# Fitting a minibinder to an HK97 gp10 family phage protein

The surface this binder covers has an exposed strand, a patch of aromatic side chains beside it, and helices that mix hydrophobic residues with many arginines. It belongs to an HK97 gp10 family phage protein from Brevundimonas.

Target sequence: MKFSNRDHLRRRMKAIPAEVKKAARAQLRANAEELVETIKRFAPEEDGALRNSVRQQDVSTSTRIARRVQAGGALTTKPVRKSEKGAPTYDYALAQEFGTERMPANPFFWPAWRLLRRRMRSRMTRAARKAIQKATG

Starting binder, 65 residues: QDEEEKKEYKEWKKKTLEKAKENGTETAESDIYVSDEDLEKALEAIKNNPDISDEDLEEILQLNW

Predicted complex (target, then binder):
């Protein structure tokens, strides 16, 4: 046998960036899903519209693997005055998070991120490490 | 660490409110992404593999990531 484990590893090393990116992308999607679910749990139980507005989407570029987690949008947009047709609208998602002059803050987005940030980082590192180990093994 | 978290929150809140003024959209959002730190920690497994030379490591670090 002319090939060693070292020669085998050397041939596979060229695939490492692709394998790591694949694993990182999958783990990032899983992290975003967990963050969405946690934000939904922190949203007021009686506010189904706010809870249902929480979503995530792929926003990766050629140079960056990324996902965006959002709360708010059409489901949480209300007219300023209910009885007036054509009244201006506002999205109450930020008012919920930060409060207003008339309403105290009831944060639901930032606390979820704070709770999960270390777990998400740890799982990302583990996923990338496993991809490298598999590619070199 | 408590000071780092306070700074992060203030920056996130500021950015979120600025986007609301600029775009007329009042959504809470955050991007999560694969960081350079994530990749550095992952590469430690390569550095600890006795079958991988320093030259192989340099070659891996210079690949298109």
């Amino acid at each position: 046998m002319k090939f060693s484990n070292r020669d085998h590893l050397r041939r596979r090393m060229k695939a490492i960036p692709a394998e790591v990116k694949k694993a990182a992308r999958a783990q990032l999607r899983a992290n975003a899903e967990e963050l969405v679910e946690t934000i939904k749990r922190f949203a007021p139980e009686e506010d189904g519209a706010l809870r249902n507005s929480v979503r995530q989407q792929d926003v990766s570029t050629s140079t960056r693997i990324a996902r965006r987690v959002q709360a708010g949008g059409a489901l949480t947009t209300k007219p300023v005055r209910k009885s007036e047709k054509g009244a201006p609208t506002y999205d109450y998602a930020l008012a919920q998070e930060f409060g207003t002059e008339r309403m105290p803050a009831n944060p639901f987005f930032w606390p979820a991120w704070r709770l999960l940030r270390r777990r998400m980082r740890s799982r990302m590192t583990r996923a990338a490490r496993k991809a490298i180990q598999k590619a070199t093994g | 660490q408590d000071e780092e978290e306070k700074k992060e929150y203030k920056e996130w809140k500021k950015k979120t409110l600025e986007k609301a003024k600029e775009n007329g959209t009042e959504t809470a959002e955050s991007d999560i992404y694969v960081s350079d730190e994530d990749l550095e920690k992952a590469l430690e497994a390569i550095k600890n593999n006795p079958d991988i030379s320093d030259e192989d490591l340099e070659e891996i670090l210079q690949l298109n990531w």

The binder's first helix lies on the target's Phe98, Phe109 and Trp110, its strand pairs with the target's strand from Ile65 to Ala71, and its second and third helices rest on helices of the target. Each step makes one substitution in the running best. Nothing here is measured: the structures are computed, and every effect on binding is a judgement from a model's assessment of the interface.

## 1. A20S

What does a hydroxyl do in the first helix? A20S is predicted to be neutral, so the starting design stays. Alanine and serine alike only graze the target's Leu94, which probably leaves polarity little to change.

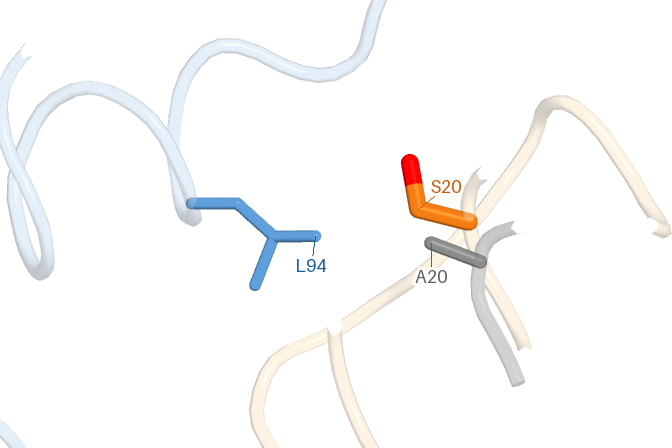
A20S near Leu94, with the old side chain gray, the new one orange and target residues blue. These views use one predicted model apiece and draw its polar contacts as dashes; the text goes by what most predictions agree on, which may be fewer bonds.

## 2. E44D

Does the length of an acid in the second helix matter? With E44D, the modelled interface is no better or worse, and Glu44 stays. Glutamate only brushes the target's Arg129 and aspartate has no lasting contact, so little seems to be at stake.

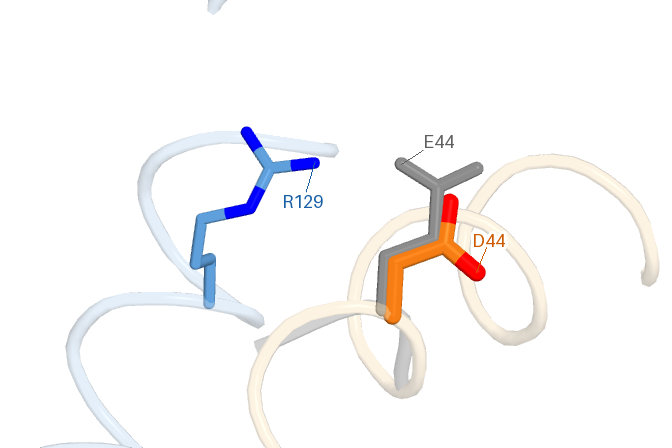
E44D beside the target's Arg129.

## 3. K41R

What about exchanging one base for another in that helix? K41R is predicted to be neutral and is dropped. Lysine packs on the target's Thr125, with a backbone hydrogen bond involving Arg129. Arginine hydrogen-bonds to Thr125 but also lies against the target's Arg121, where like charges may offset any gain.

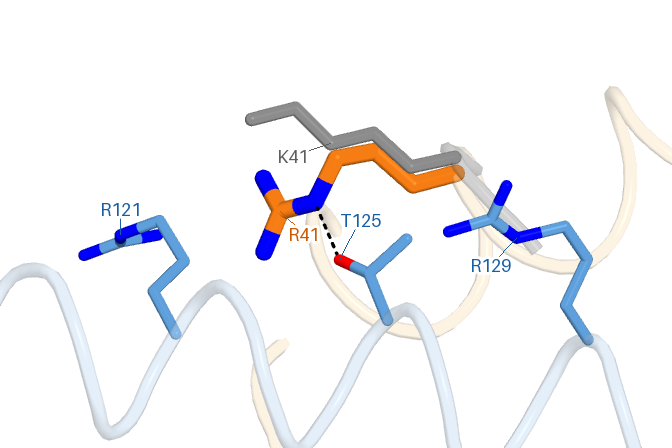
K41R with the target's Arg121, Thr125 and Arg129.

## 4. T16N

How does an amide fare in the first helix? T16N is predicted to be beneficial and becomes the running best. Threonine touches the target's Leu94 and Phe98, asparagine only Leu94. Meanwhile, the binder's Glu26 trades packing on Leu94 for hydrogen bonds to the backbone of Asp91 and Leu94. The benefit may therefore come indirectly, through a better-seated loop.

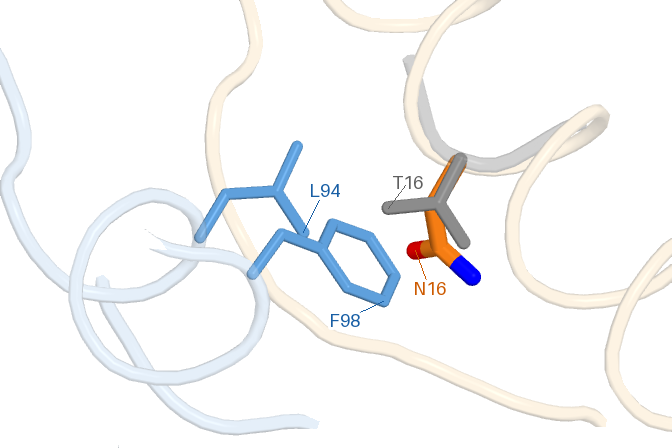
T16N with the target's Leu94 and Phe98.

## 5. W12F

Can a smaller ring serve in the same helix? W12F leaves the modelled interface about level, and tryptophan is retained. Both rings pack on the target's Glu97, Phe98, Phe109 and Trp110, suggesting that either aromatic surface covers this patch adequately.

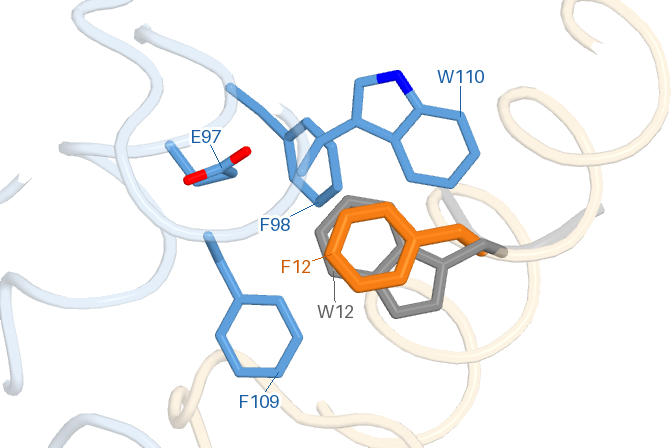
W12F among the target's Glu97, Phe98, Phe109 and Trp110.

## 6. D56I

What if an acid in the third helix turns hydrophobic? The prediction for D56I is neutral, so it is set aside. Aspartate forms a salt bridge with the target's Arg6 and touches Met13, while isoleucine packs on Leu9. The new nonpolar contact may roughly repay the lost ones.

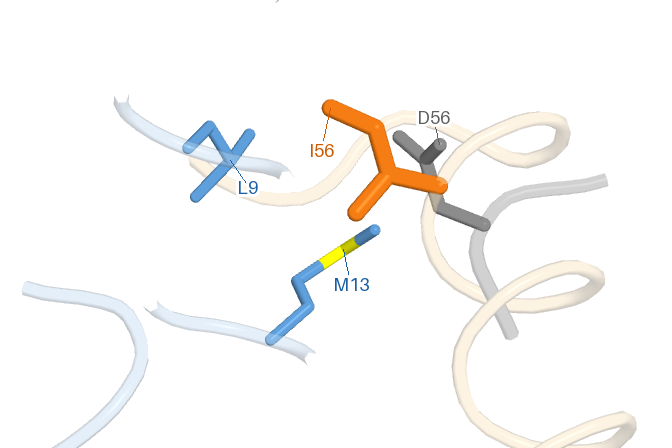
D56I near the target's Leu9 and Met13, with the old binder laid onto the new pose.

## 7. E29A

What follows from trimming a glutamate on the strand? With E29A the modelled interface improves, and the running best now carries both substitutions, T16N and E29A. Alanine gives up a salt bridge to the target's Arg68 and a hydrogen bond to Gln70, though it still packs on Gln70.

The binder also shifts: its Asn16 moves from Leu94 to Phe98, and its Glu26 regains packing on Leu94. The lost polar contacts cannot explain the gain, so the new seating may be responsible.

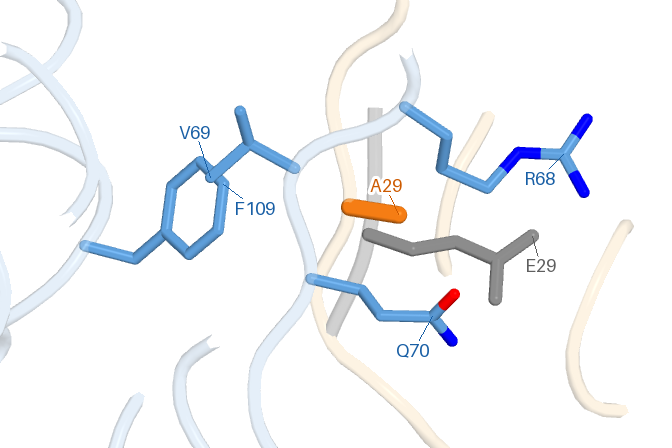
E29A with the target's Arg68, Val69, Gln70 and Phe109.

## 8. E40Q

Does it matter whether position 40, in the second helix, is charged? E40Q is predicted to be strongly deleterious and is rejected. Glutamate pairs with the target's Arg12 and packs on Ile16, whereas glutamine holds no stable contact. The binder moves, and its Asp36 loses Ile16, Lys21 and Thr63. Since the side chains are similar in size, the charge probably helps hold this helix in place.

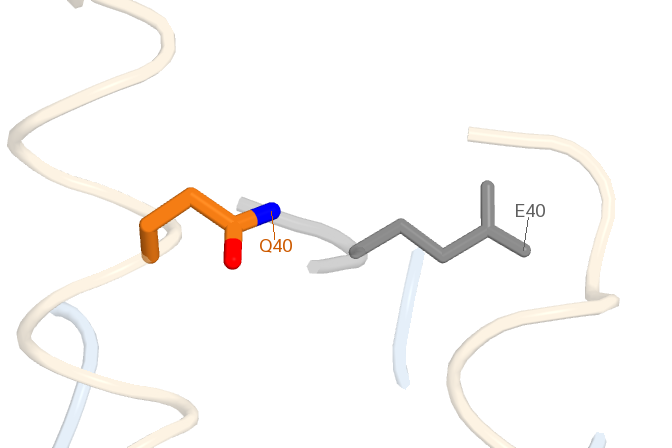
E40Q, with the old binder laid onto the new pose and no target residue near enough to draw.

## 9. S30H

How does a ring fare midway along the strand? The modelled interface deteriorates with S30H, so serine stays. Both residues pair with the backbone of the target's Val69 and touch Phe109 and Trp113. Elsewhere, the binder's Thr27 leaves Ala71 and its Glu58 loses a salt bridge to Arg121. The local contacts show no cause, though the extra bulk may disturb the seating.

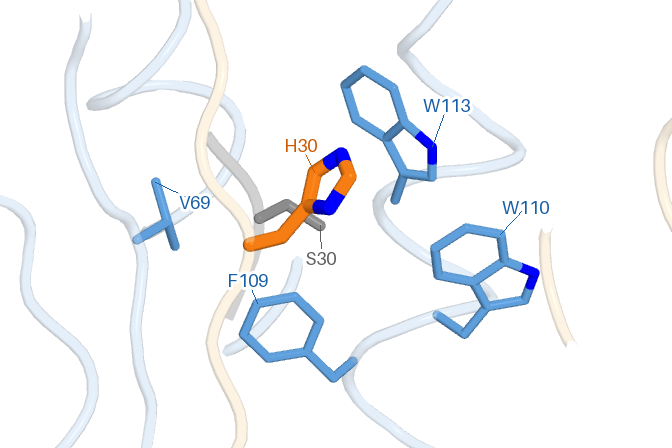
S30H with the target's Val69, Phe109, Trp110 and Trp113.

## 10. L61A

What happens when a leucine in the third helix is shortened? L61A is predicted to be deleterious and is discarded. Leucine packs on the target's Thr125, which alanine fails to hold, and the binder's Glu58 and Leu63 lose contacts with Arg121. Leucine's bulk seems to support this whole end of the binder.

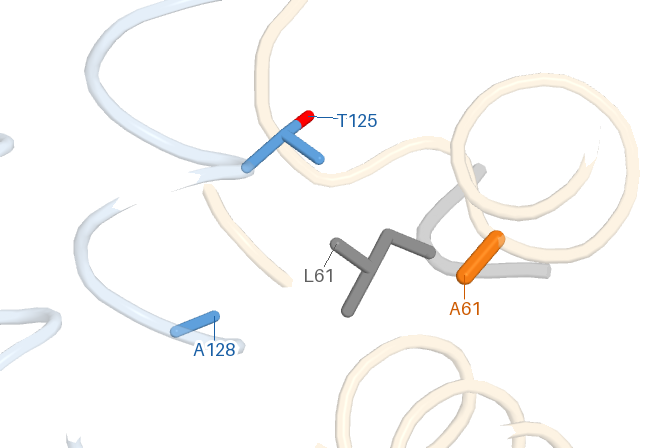
L61A near the target's Thr125 and Ala128.

## 11. K41W

How does position 41 respond to a large aromatic? With K41W the modelled interface deteriorates sharply, and lysine is kept. In the running best, lysine now only skims the target's Arg12. Tryptophan packs on Thr125 in a shifted pose, where the binder's Asp36 loses Ile16 and Lys21, and its Ser30 loses Trp113. The new contact apparently comes at the expense of a better arrangement.

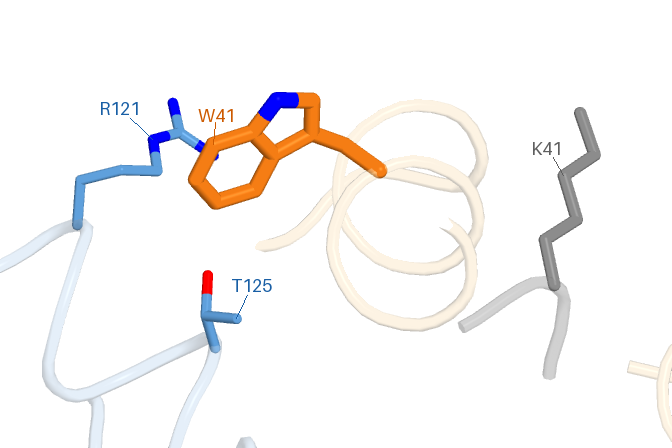
K41W near the target's Arg121 and Thr125, with the old binder laid onto the new pose.

## 12. E58Y

Can tyrosine replace an acid in the third helix? E58Y is predicted to be neutral, so glutamate remains. The salt bridge to the target's Arg121 becomes a hydrogen bond, and packing on Arg121 persists while that on Thr125 goes. New backbone hydrogen bonds from the binder's tail to Arg117 and Arg121 may help balance the exchange.

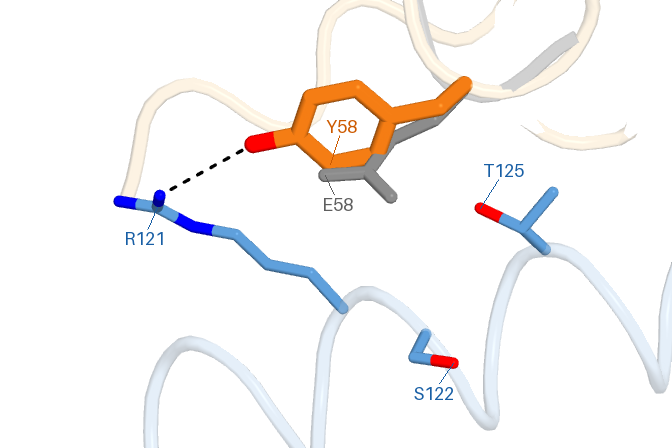
E58Y with the target's Arg121, Ser122 and Thr125.

## 13. D36M

What does methionine do at the start of the second helix? The modelled interface holds steady with D36M, which is not carried forward. Methionine keeps aspartate's packing on the target's Ile16 and Thr63 and its backbone bond to Thr63. It trades the Lys21 salt bridge for packing on Lys21 and Ile65, apparently an even swap.

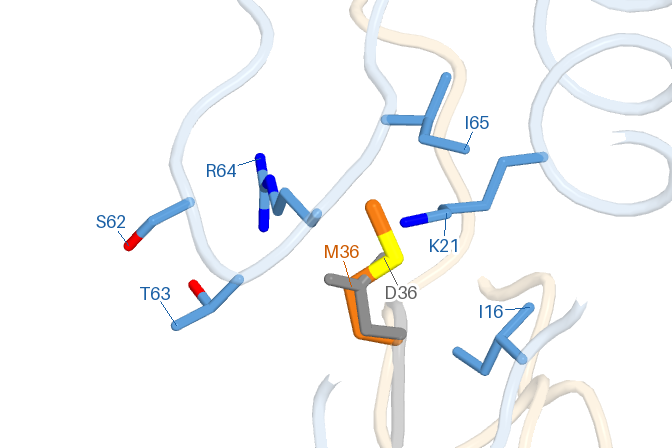
D36M with the target's Ile16, Lys21 and the stretch from Ser62 to Ile65.

## 14. Y33E

What if the strand's tyrosine becomes an acid? Y33E is predicted to be deleterious, and tyrosine stays. The ring lies on the target's Arg64 and Ala66. Glutamate keeps Ala66 and forms a salt bridge with Arg64, but the pose shifts, taking the binder's Asn16 off Phe98 and its Ser30 off Trp113. A broad ring may steady this strand better than a charge pair.

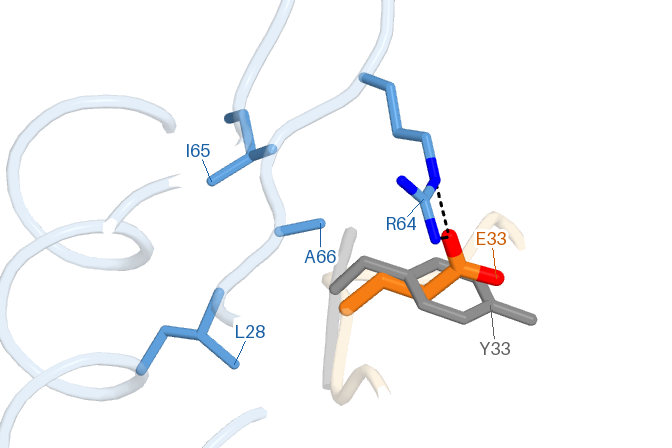
Y33E with the target's Leu28, Arg64, Ile65 and Ala66.

## 15. L61G

And with no side chain at position 61? The modelled interface deteriorates with L61G, and leucine remains. Contact with the target's Thr125 disappears, while the binder's Leu63 leaves Arg121 and Met124, and its Trp65 leaves Leu28. Glycine can loosen a helix, but alanine also does poorly, so lost packing is the likelier shared cause.

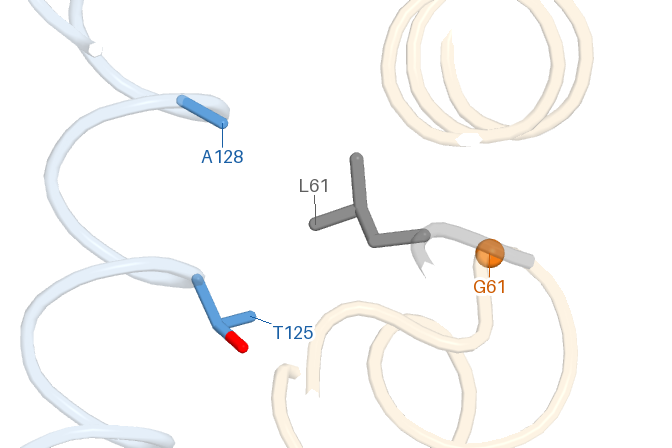
L61G near the target's Thr125 and Ala128.

## 16. E26D

Does a shorter acid suit the loop before the strand? E26D is predicted to be neutral and is not adopted. Aspartate loses glutamate's hydrogen bond to the backbone of the target's Asp91 but packs on Asp91 and Leu94, which appears sufficient.

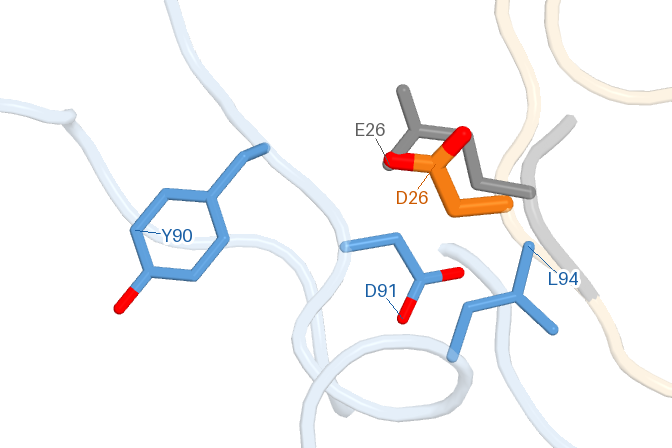
E26D with the target's Tyr90, Asp91 and Leu94.

## What this target wants from a binder

The best design carries T16N and E29A, and its confidently modelled interface is predicted to be far better than the starting one.

Final binder: QDEEEKKEYKEWKKKNLEKAKENGTETAASDIYVSDEDLEKALEAIKNNPDISDEDLEEILQLNW

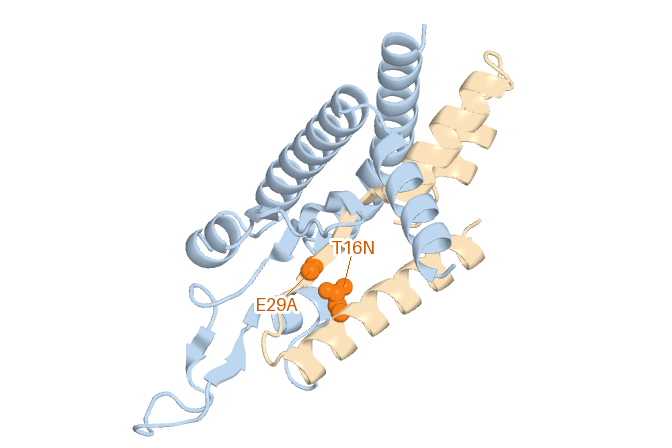
The final complex, with the target pale blue, the binder pale orange and the changed side chains as orange spheres.

The predictions favor a binder strand whose backbone pairs with the target's Ile65, Arg67, Val69 and Ala71. Along it, they prefer alanine to glutamate at position 29, serine to histidine at 30, and tyrosine to glutamate at 33. The binder's Ile32 packs against the target's Leu28 and Trp113, though it is never varied.

In the first helix, tryptophan or phenylalanine at position 12 covers the target's aromatic patch, and asparagine is favored over threonine at 16. Further along, the predictions favor an acid at 40, facing the target's Arg12, and leucine's bulk at 61, against Thr125. Binder positions 20, 26, 36, 44, 56 and 58 tolerate the alternatives tried.

The changes to avoid, by these predictions, are above all neutralizing Glu40 and placing tryptophan at 41, followed by shrinking Leu61, enlarging Ser30 and making position 33 acidic. Even on this arginine-rich surface, a salt bridge is best judged by how the whole binder sits once it forms.